A binder at this site has to make a close fit with a surface rich in charged and polar side chains. The target, a DUF6624 domain-containing protein from Pedobacter, presents arginines, acids and asparagines among hydrophobic groups, spread over helices, strands and loops. Covering such a surface displaces water, so buried polar groups need new partners.

Target sequence: MKISLFFLLSFIALNSFGQSKINSALAKSINMMFEEDQKWRAEYNKINFGEKSDYDEPTVNKMLAETDSGNLILAKKIILKYGFPGYNLVGTEASNQFWSIIQHCDDDLILQKKALFLMDKEVKRKNASASNNAMLRDRILVSEGKKQIYGTQVRYNVELKKSQPFPITDPENVDIRRKSVGLTTLAEYLKLFNR

Starting nanobody (VHH): QVQLVESGGGSAQPGGSLRLSCAVSGSRFRPTIMGWFRQAPGKQRELVARINLNHGITNYADSVKGRFTISRDNGWNTVYLQSNSLKPEDSAVYYCNVDLRNLYFDITIDYWGQGTQVTVSS

Structure prediction before any mutation:
Amino acid sequence: MKISLFFLLSFIALNSFGQSKINSALAKSINMMFEEDQKWRAEYNKINFGEKSDYDEPTVNKMLAETDSGNLILAKKIILKYGFPGYNLVGTEASNQFWSIIQHCDDDLILQKKALFLMDKEVKRKNASASNNAMLRDRILVSEGKKQIYGTQVRYNVELKKSQPFPITDPENVDIRRKSVGLTTLAEYLKLFNR
Amino acid sequence: QVQLVESGGGSAQPGGSLRLSCAVSGSRFRPTIMGWFRQAPGKQRELVARINLNHGITNYADSVKGRFTISRDNGWNTVYLQSNSLKPEDSAVYYCNVDLRNLYFDITIDYWGQGTQVTVSS
Repeated sequence: MKISLFFLLSFIALNSFGQSKINSALAKSINMMFEEDQKWRAEYNKINFGEKSDYDEPTVNKMLAETDSGNLILAKKIILKYGFPGYNLVGTEASNQFWSIIQHCDDDLILQKKALFLMDKEVKRKNASASNNAMLRDRILVSEGKKQIYGTQVRYNVELKKSQPFPITDPENVDIRRKSVGLTTLAEYLKLFNR
Repeated sequence: QVQLVESGGGSAQPGGSLRLSCAVSGSRFRPTIMGWFRQAPGKQRELVARINLNHGITNYADSVKGRFTISRDNGWNTVYLQSNSLKPEDSAVYYCNVDLRNLYFDITIDYWGQGTQVTVSS
């Protein structure tokens, strides 16, 4: 019967839609954005600490600004078309690299907040990093002059020669909140900055 | 070498105005947040006003909201505190604070000015 054959084809198509596939072109694009970001940030760091760079300071500053601007444009396009690219779409590496690009979009708070909102949904689905989400949330709070939740944003006090977190909401319970998103204790984290 | 140059402090009558300025020089790191804190005798240093230089969001202490305005010049290396409707309770040493970001390690380094006295007669 013709109707029975049509039902079988419909079930086959539904099974095909149930398989996830990595968008390798998007993942590669995100990797290229991240590599360019890291290249010019590393050269910037060399110059700031008096190390030898293959580029002069005006070139490094120009390329850093152009990279930040270009990555902002691309990040907006990715957010518009795909939302926050989670593990199922781009794999773990590219998903985490995209988070790093959003972290560096400090000039566009609206984009960062939109990315955070979309990433929250992916974290609830176990499709993005809960610890990276916590870091982005804290970065936005601190940039707005608000207390952070997880203590992930740190500043170095030159007079005390000591790294300290920006103000934390309910700091006595911060390690409970940190553990819930896969972060180490605050004390262990601060050792990275206090050597 | 980072230098913070504060100016504009001094004496005022109640209801008067003062304009404080703070200029940052000598840093290769980009300033991200600048602000003003104050400390009266016997009190802890408290935030007065801050501005995020990346997106322009400002924050004020409740005690100065509506009377004080923080702003920046177009060069992002100088901030101003326009302090209107001054009260004797505003008398304090005012300190400029700047947060410089190391873009590679994603850590912030903060510096403080030497302070400028503001005195509002009682």

Every structure and binding outcome here comes from prediction, and none has been measured. Residues are numbered sequentially along each chain, without an antibody numbering scheme. Each trial makes a mutation in the best design so far, called the template.

## Trial 1: R101Y

Q: Does R101Y, in the binder's CDR3 loop, weaken or strengthen its grip?

A: It weakens the predicted grip. Binder Arg101 sits near target Arg139, so removing a positive charge looks attractive. Yet the tyrosine variant cannot be placed with confidence. Arginine may offer something that outweighs the repulsion.

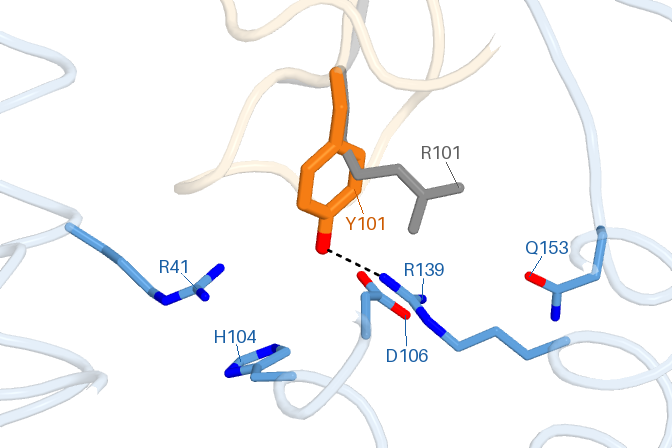
R101Y near target Arg41, Asp106 and Arg139, with the old side chain gray, the new one orange and target residues blue. Each close-up shows one of several predicted models, with close polar atoms joined by dashes; the text counts only contacts that most of the models share.

## Trial 2: Y104D

Q: Is Y104D, in CDR3, a gain or a loss for binding?

A: A predicted loss. Binder Tyr104 lies against Arg41, Ala42 and Asn45 on a target helix. Aspartate might seem a partner for that arginine, but no reliable binding pose emerges.

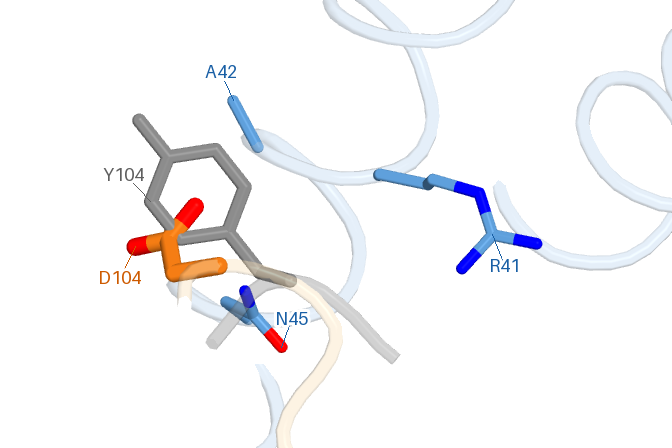
Y104D beside target Arg41, Ala42 and Asn45.

## Trial 3: N102D

Q: Is N102D, in CDR3, an upgrade?

A: Yes, a predicted upgrade, and it joins the template. Both asparagine and aspartate only graze target Asn45 and Phe49. The mutation adds negative charge with little change of shape, but the contacts do not explain the gain.

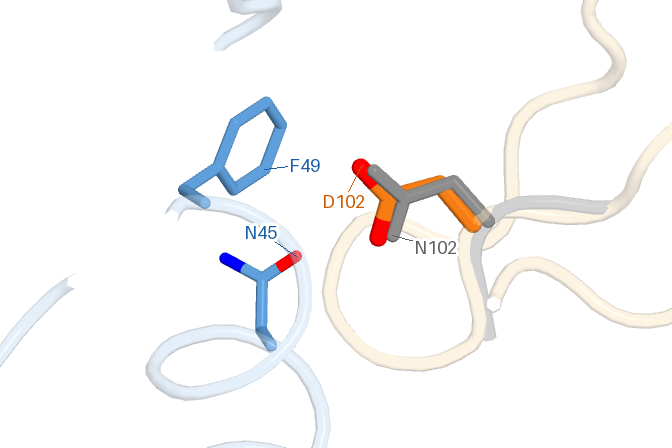
N102D beside target Asn45 and Phe49.

## Trial 4: R50K

Q: Does R50K, in CDR2, loosen or tighten the binder's hold?

A: It loosens the modelled hold. Lysine keeps the positive charge and rests against target Gly145 just as arginine does, leaving the cause unclear.

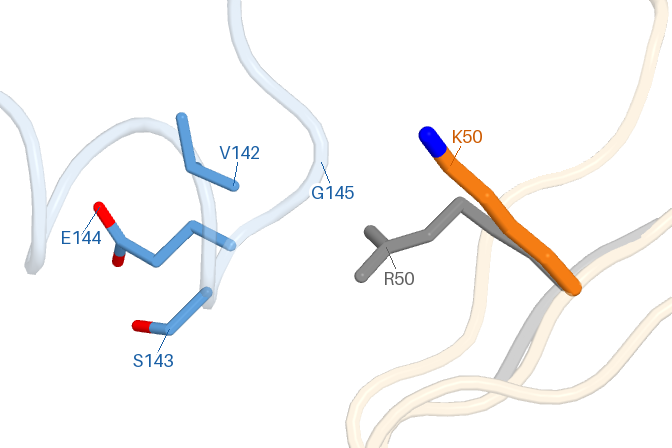
R50K beside target Ser143, Glu144 and Gly145.

## Trial 5: Y104G

Q: Would you call Y104G a gain or a loss?

A: Neither; the prediction is a wash, and the template stays. Glycine gives up tyrosine's packing and merely brushes target Arg41 and Asn45. Binder Phe105 now meets target Phe49, while binder Phe29 and Arg50 lose contact with target Phe49 and Gly145, respectively. The rearrangement may compensate for the missing ring.

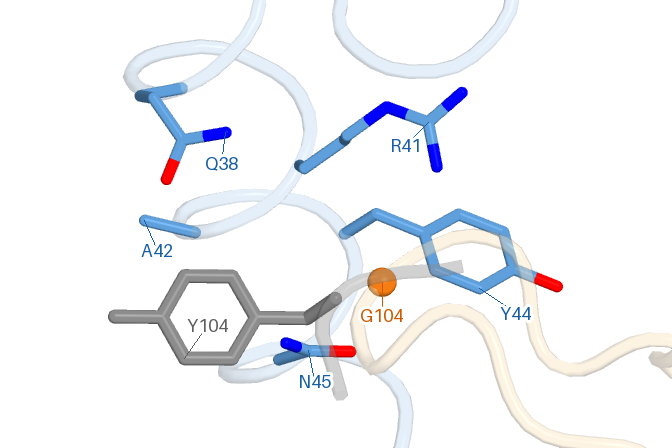
Y104G near target Arg41, Ala42 and Asn45.

## Trial 6: D106H

Q: Is D106H, in CDR3, an upgrade?

A: No, a large predicted downgrade. Binder Asp106 forms a salt bridge with target Arg139. Histidine is bulkier and lacks the negative charge, which probably explains why the variant finds no convincing pose.

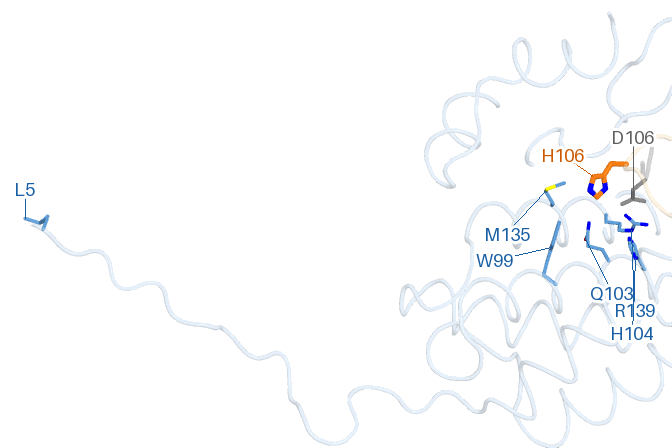
D106H near target His104, Met135 and Arg139.

## Trial 7: H55E

Q: Does H55E, in CDR2, weaken or strengthen the grip?

A: It greatly weakens the computed grip. Binder His55 nestles against target Leu109 and Ser143, hydrogen bonding to both the backbone and side chain of that serine. With glutamate, the pose becomes uncertain. A carboxylate has no ring to pack and no hydrogen to donate, and either could matter.

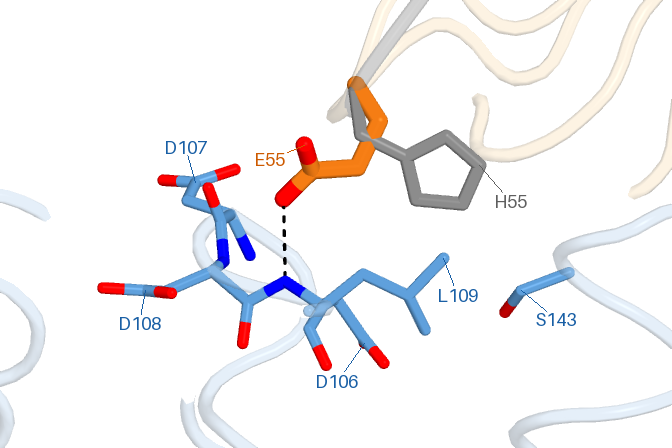
H55E near target Asp107, Leu109 and Ser143.

## Trial 8: F105L

Q: Does binding gain or lose from F105L, in CDR3?

A: It is predicted to lose. Both side chains make only glancing contact with target Asn45. Elsewhere, binder Ile57 stops packing against target Glu144, though the link to this mutation is unclear.

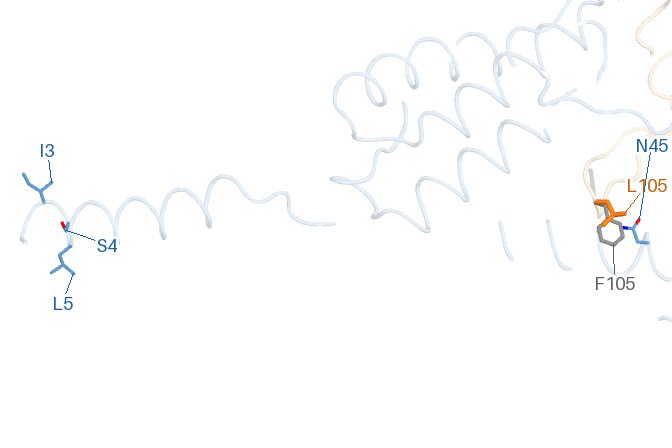
F105L with target Ile3, Leu5 and Asn45.

## Trial 9: D106S

Q: Is D106S an upgrade?

A: No, a steep downgrade in the prediction. Serine cannot keep the salt bridge to target Arg139, and the complex has no dependable pose. Since a small replacement fails as histidine does, lost charge is a likelier cause than crowding.

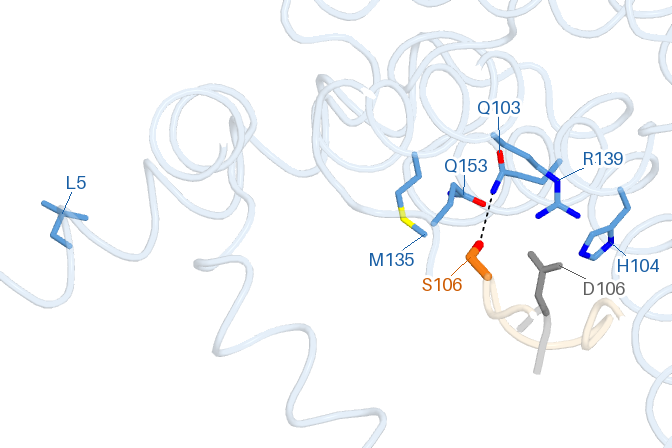
D106S near target His104, Arg139 and Gln153.

## Trial 10: D110E

Q: Does D110E, in CDR3, weaken or strengthen the hold?

A: It greatly strengthens the predicted hold and enters the template. Binder Asp110 packs against target Arg155, forms a salt bridge with it, and hydrogen bonds backbone to backbone with target Tyr156. Glutamate keeps all this and adds a hydrogen bond to target Asn157, plausibly because it reaches one carbon further. The gain comes despite binder Arg28, Arg50 and Ile107 each losing an interaction.

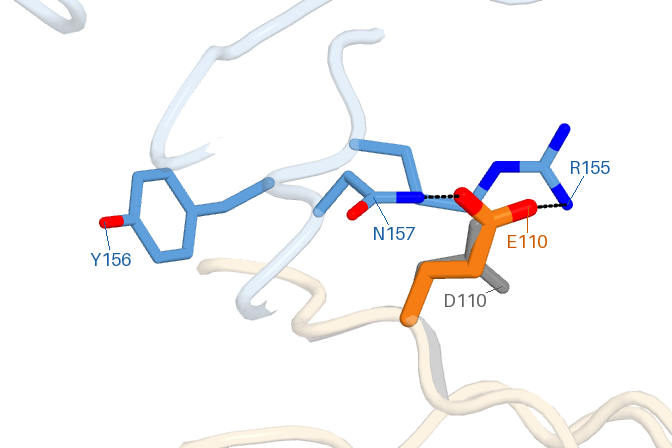
D110E beside target Arg155, Tyr156 and Asn157.

## Trial 11: Y104D with Glu110

Q: On this template, is Y104D a gain or a loss?

A: A large predicted loss. Aspartate touches and hydrogen bonds to target Asn45 but gives up tyrosine's contacts with Arg41 and Ala42. New contacts from binder Arg28 and Leu103 do not rescue it. Because glycine is tolerated in trial 5, the cost may lie in putting a charge here more than in removing the ring.

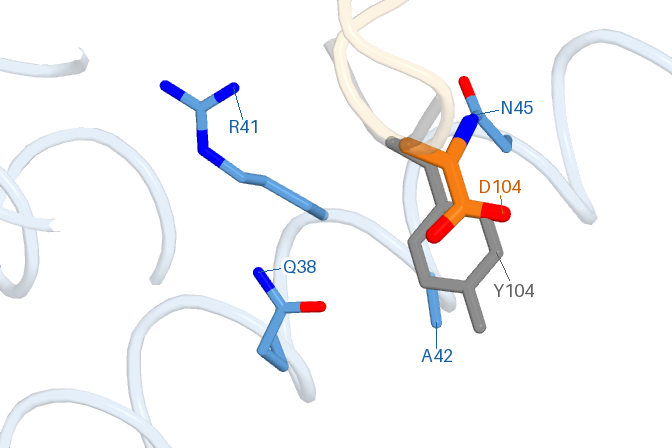
Y104D near target Gln38, Arg41, Ala42 and Asn45.

## Trial 12: Y104G with Glu110

Q: Is Y104G an upgrade on this template?

A: No, more of a predicted sidegrade, so tyrosine stays. The ring's packing disappears, but glycine's backbone hydrogen bonds to target Asn45, which binder Phe105 also settles against. Binder Arg30 gains a salt bridge with target Asp107, and binder Leu103 trades target Arg41 for Leu64. Gains and losses appear to cancel.

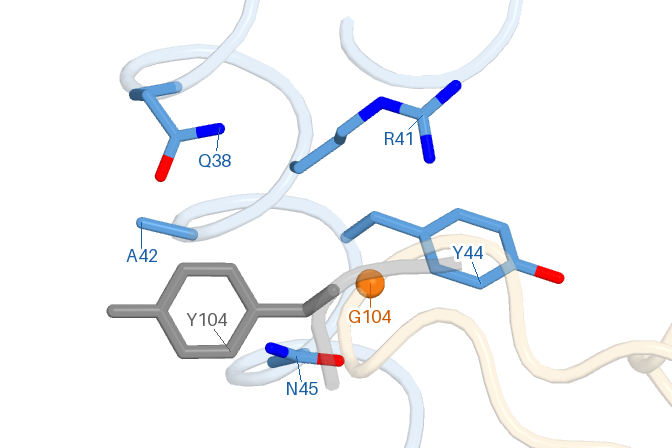
Y104G near target Arg41, Tyr44 and Asn45.

## Trial 13: D106N

Q: Does D106N loosen or tighten the grip?

A: It loosens the modelled grip. Asparagine resembles aspartate in shape and still reaches target Arg139, but the salt bridge becomes a hydrogen bond. Together with histidine and serine, this suggests that the charge itself matters.

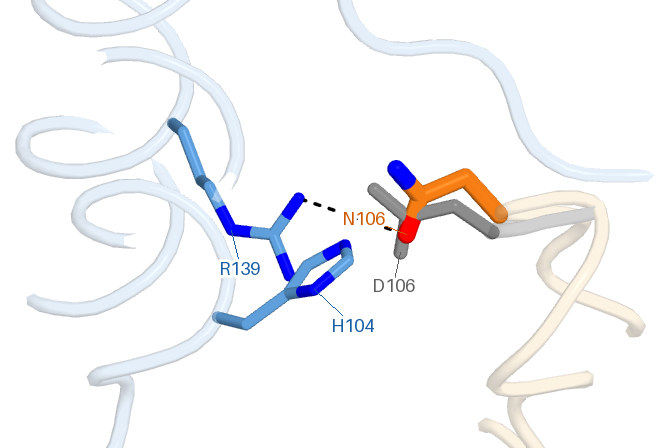
D106N beside target His104 and Arg139.

## Trial 14: F105D

Q: Would you expect a gain or a loss from F105D?

A: The prediction is a loss. Aspartate, like phenylalanine, scarcely meets target Asn45, so the contacts offer no explanation.

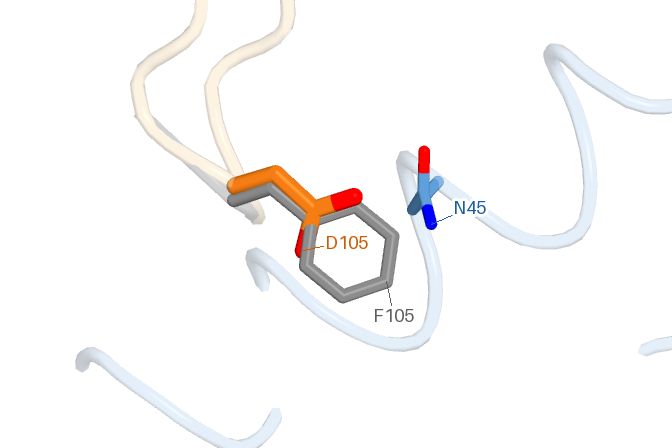
F105D beside target Asn45.

## Trial 15: F105S

Q: Is F105S an upgrade?

A: Yes, a computed upgrade, and the template takes it on. Phenylalanine skims target Asn45, whereas serine has no lasting target contact, and binder Phe29 and Leu103 lose some packing. No new contact accounts for the gain. Given the leucine and aspartate results, a small, neutral, polar residue may simply suit the loop.

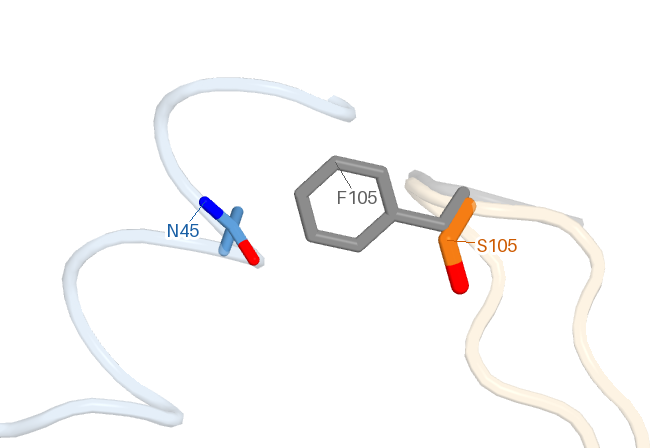
F105S near target Asn45.

## Trial 16: N97G

Q: Does N97G, at the start of CDR3, weaken or strengthen the grip?

A: It sharply weakens the predicted grip. Binder Asn97 hardly touches target Arg155, yet the glycine variant cannot be positioned reliably. A side chain here may support the loop, which glycine would leave more flexible.

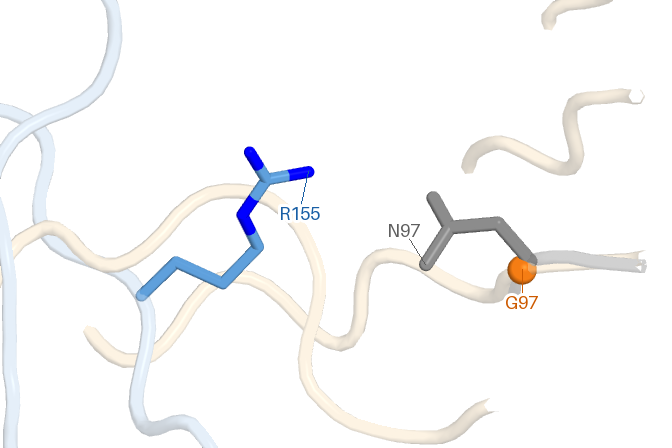
N97G near target Arg155, with the variant laid onto the template's pose.

## Trial 17: N97Q

Q: Is N97Q a gain or a loss?

A: Seemingly neither; it is a computed wash, and asparagine stays. Glutamate keeps the faint contact with target Arg155, while binder Glu110 adds packing against target Asn157. Either amide could fill the same supporting role.

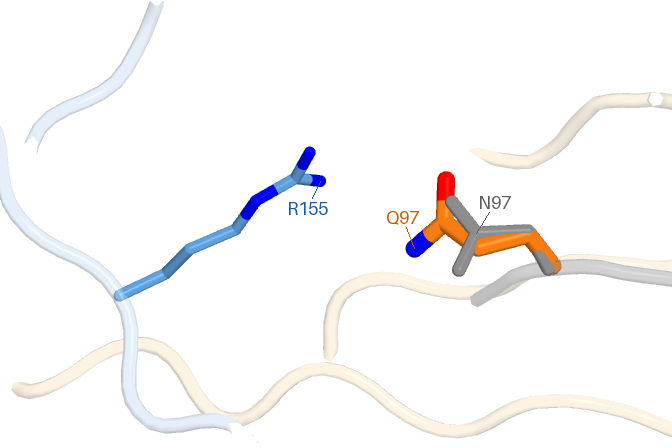
N97Q beside target Arg155.

## Trial 18: D102W

Q: Is D102W an upgrade?

A: No, a major predicted downgrade. Binder Asp102 lightly touches target Tyr44, Asn45 and Asn48. Tryptophan packs against target Phe49, but binder Arg28 loses its packing with target Ile47 and Asn48, and binder Tyr104 with target Ala42. The bulky ring seems to win its contact by unsettling others.

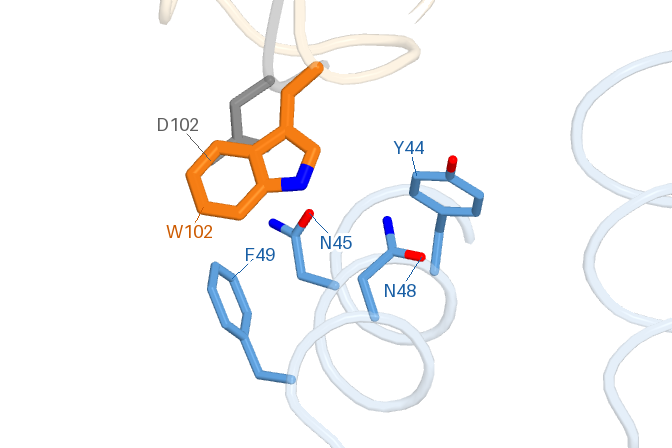
D102W near target Tyr44, Asn45, Asn48 and Phe49.

## What this target wants

The best design is the template from trial 15. It carries N102D, F105S and D110E, and is predicted to bind far better than the starting nanobody.

Final sequence: QVQLVESGGGSAQPGGSLRLSCAVSGSRFRPTIMGWFRQAPGKQRELVARINLNHGITNYADSVKGRFTISRDNGWNTVYLQSNSLKPEDSAVYYCNVDLRDLYSDITIEYWGQGTQVTVSS

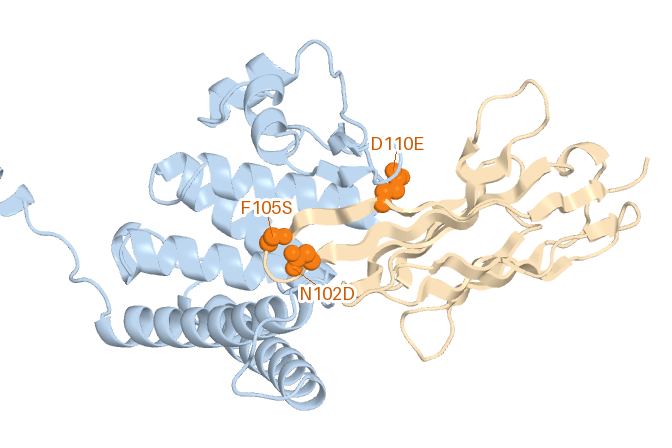
The final complex, with the target pale blue, the binder pale orange and the side chains changed by N102D, F105S and D110E as orange spheres.

The predictions favor precisely placed acids facing the target's arginines. Binder Asp106 pairs with target Arg139, while binder Asp99 and Glu110 pair with target Arg155. Glutamate is preferred at 110, apparently for its reach to target Asn157. Backbone hydrogen bonds from binder Thr108 and Glu110 to target Tyr156 align CDR3 along a target strand.

In CDR2, the predictions favor keeping His55, which both packs and hydrogen bonds at target Ser143. Binder Arg28, Phe29, Leu103 and Tyr104 cover the target helix from Arg41 to Asn48, although glycine serves about as well at 104. Binder positions with little contact matter too: the favored choices are an amide at 97, aspartate at 102 and serine at 105.

In the binder, the predictions argue against removing the charge at 106, placing acids at 55, 104 or 105, and using glycine at 97, tryptophan at 102 or leucine at 105. They also favor arginine over lysine at 50 and over tyrosine at 101. In the final model, binder Arg101 forms a salt bridge with target Asp106, which may repay its closeness to target Arg139.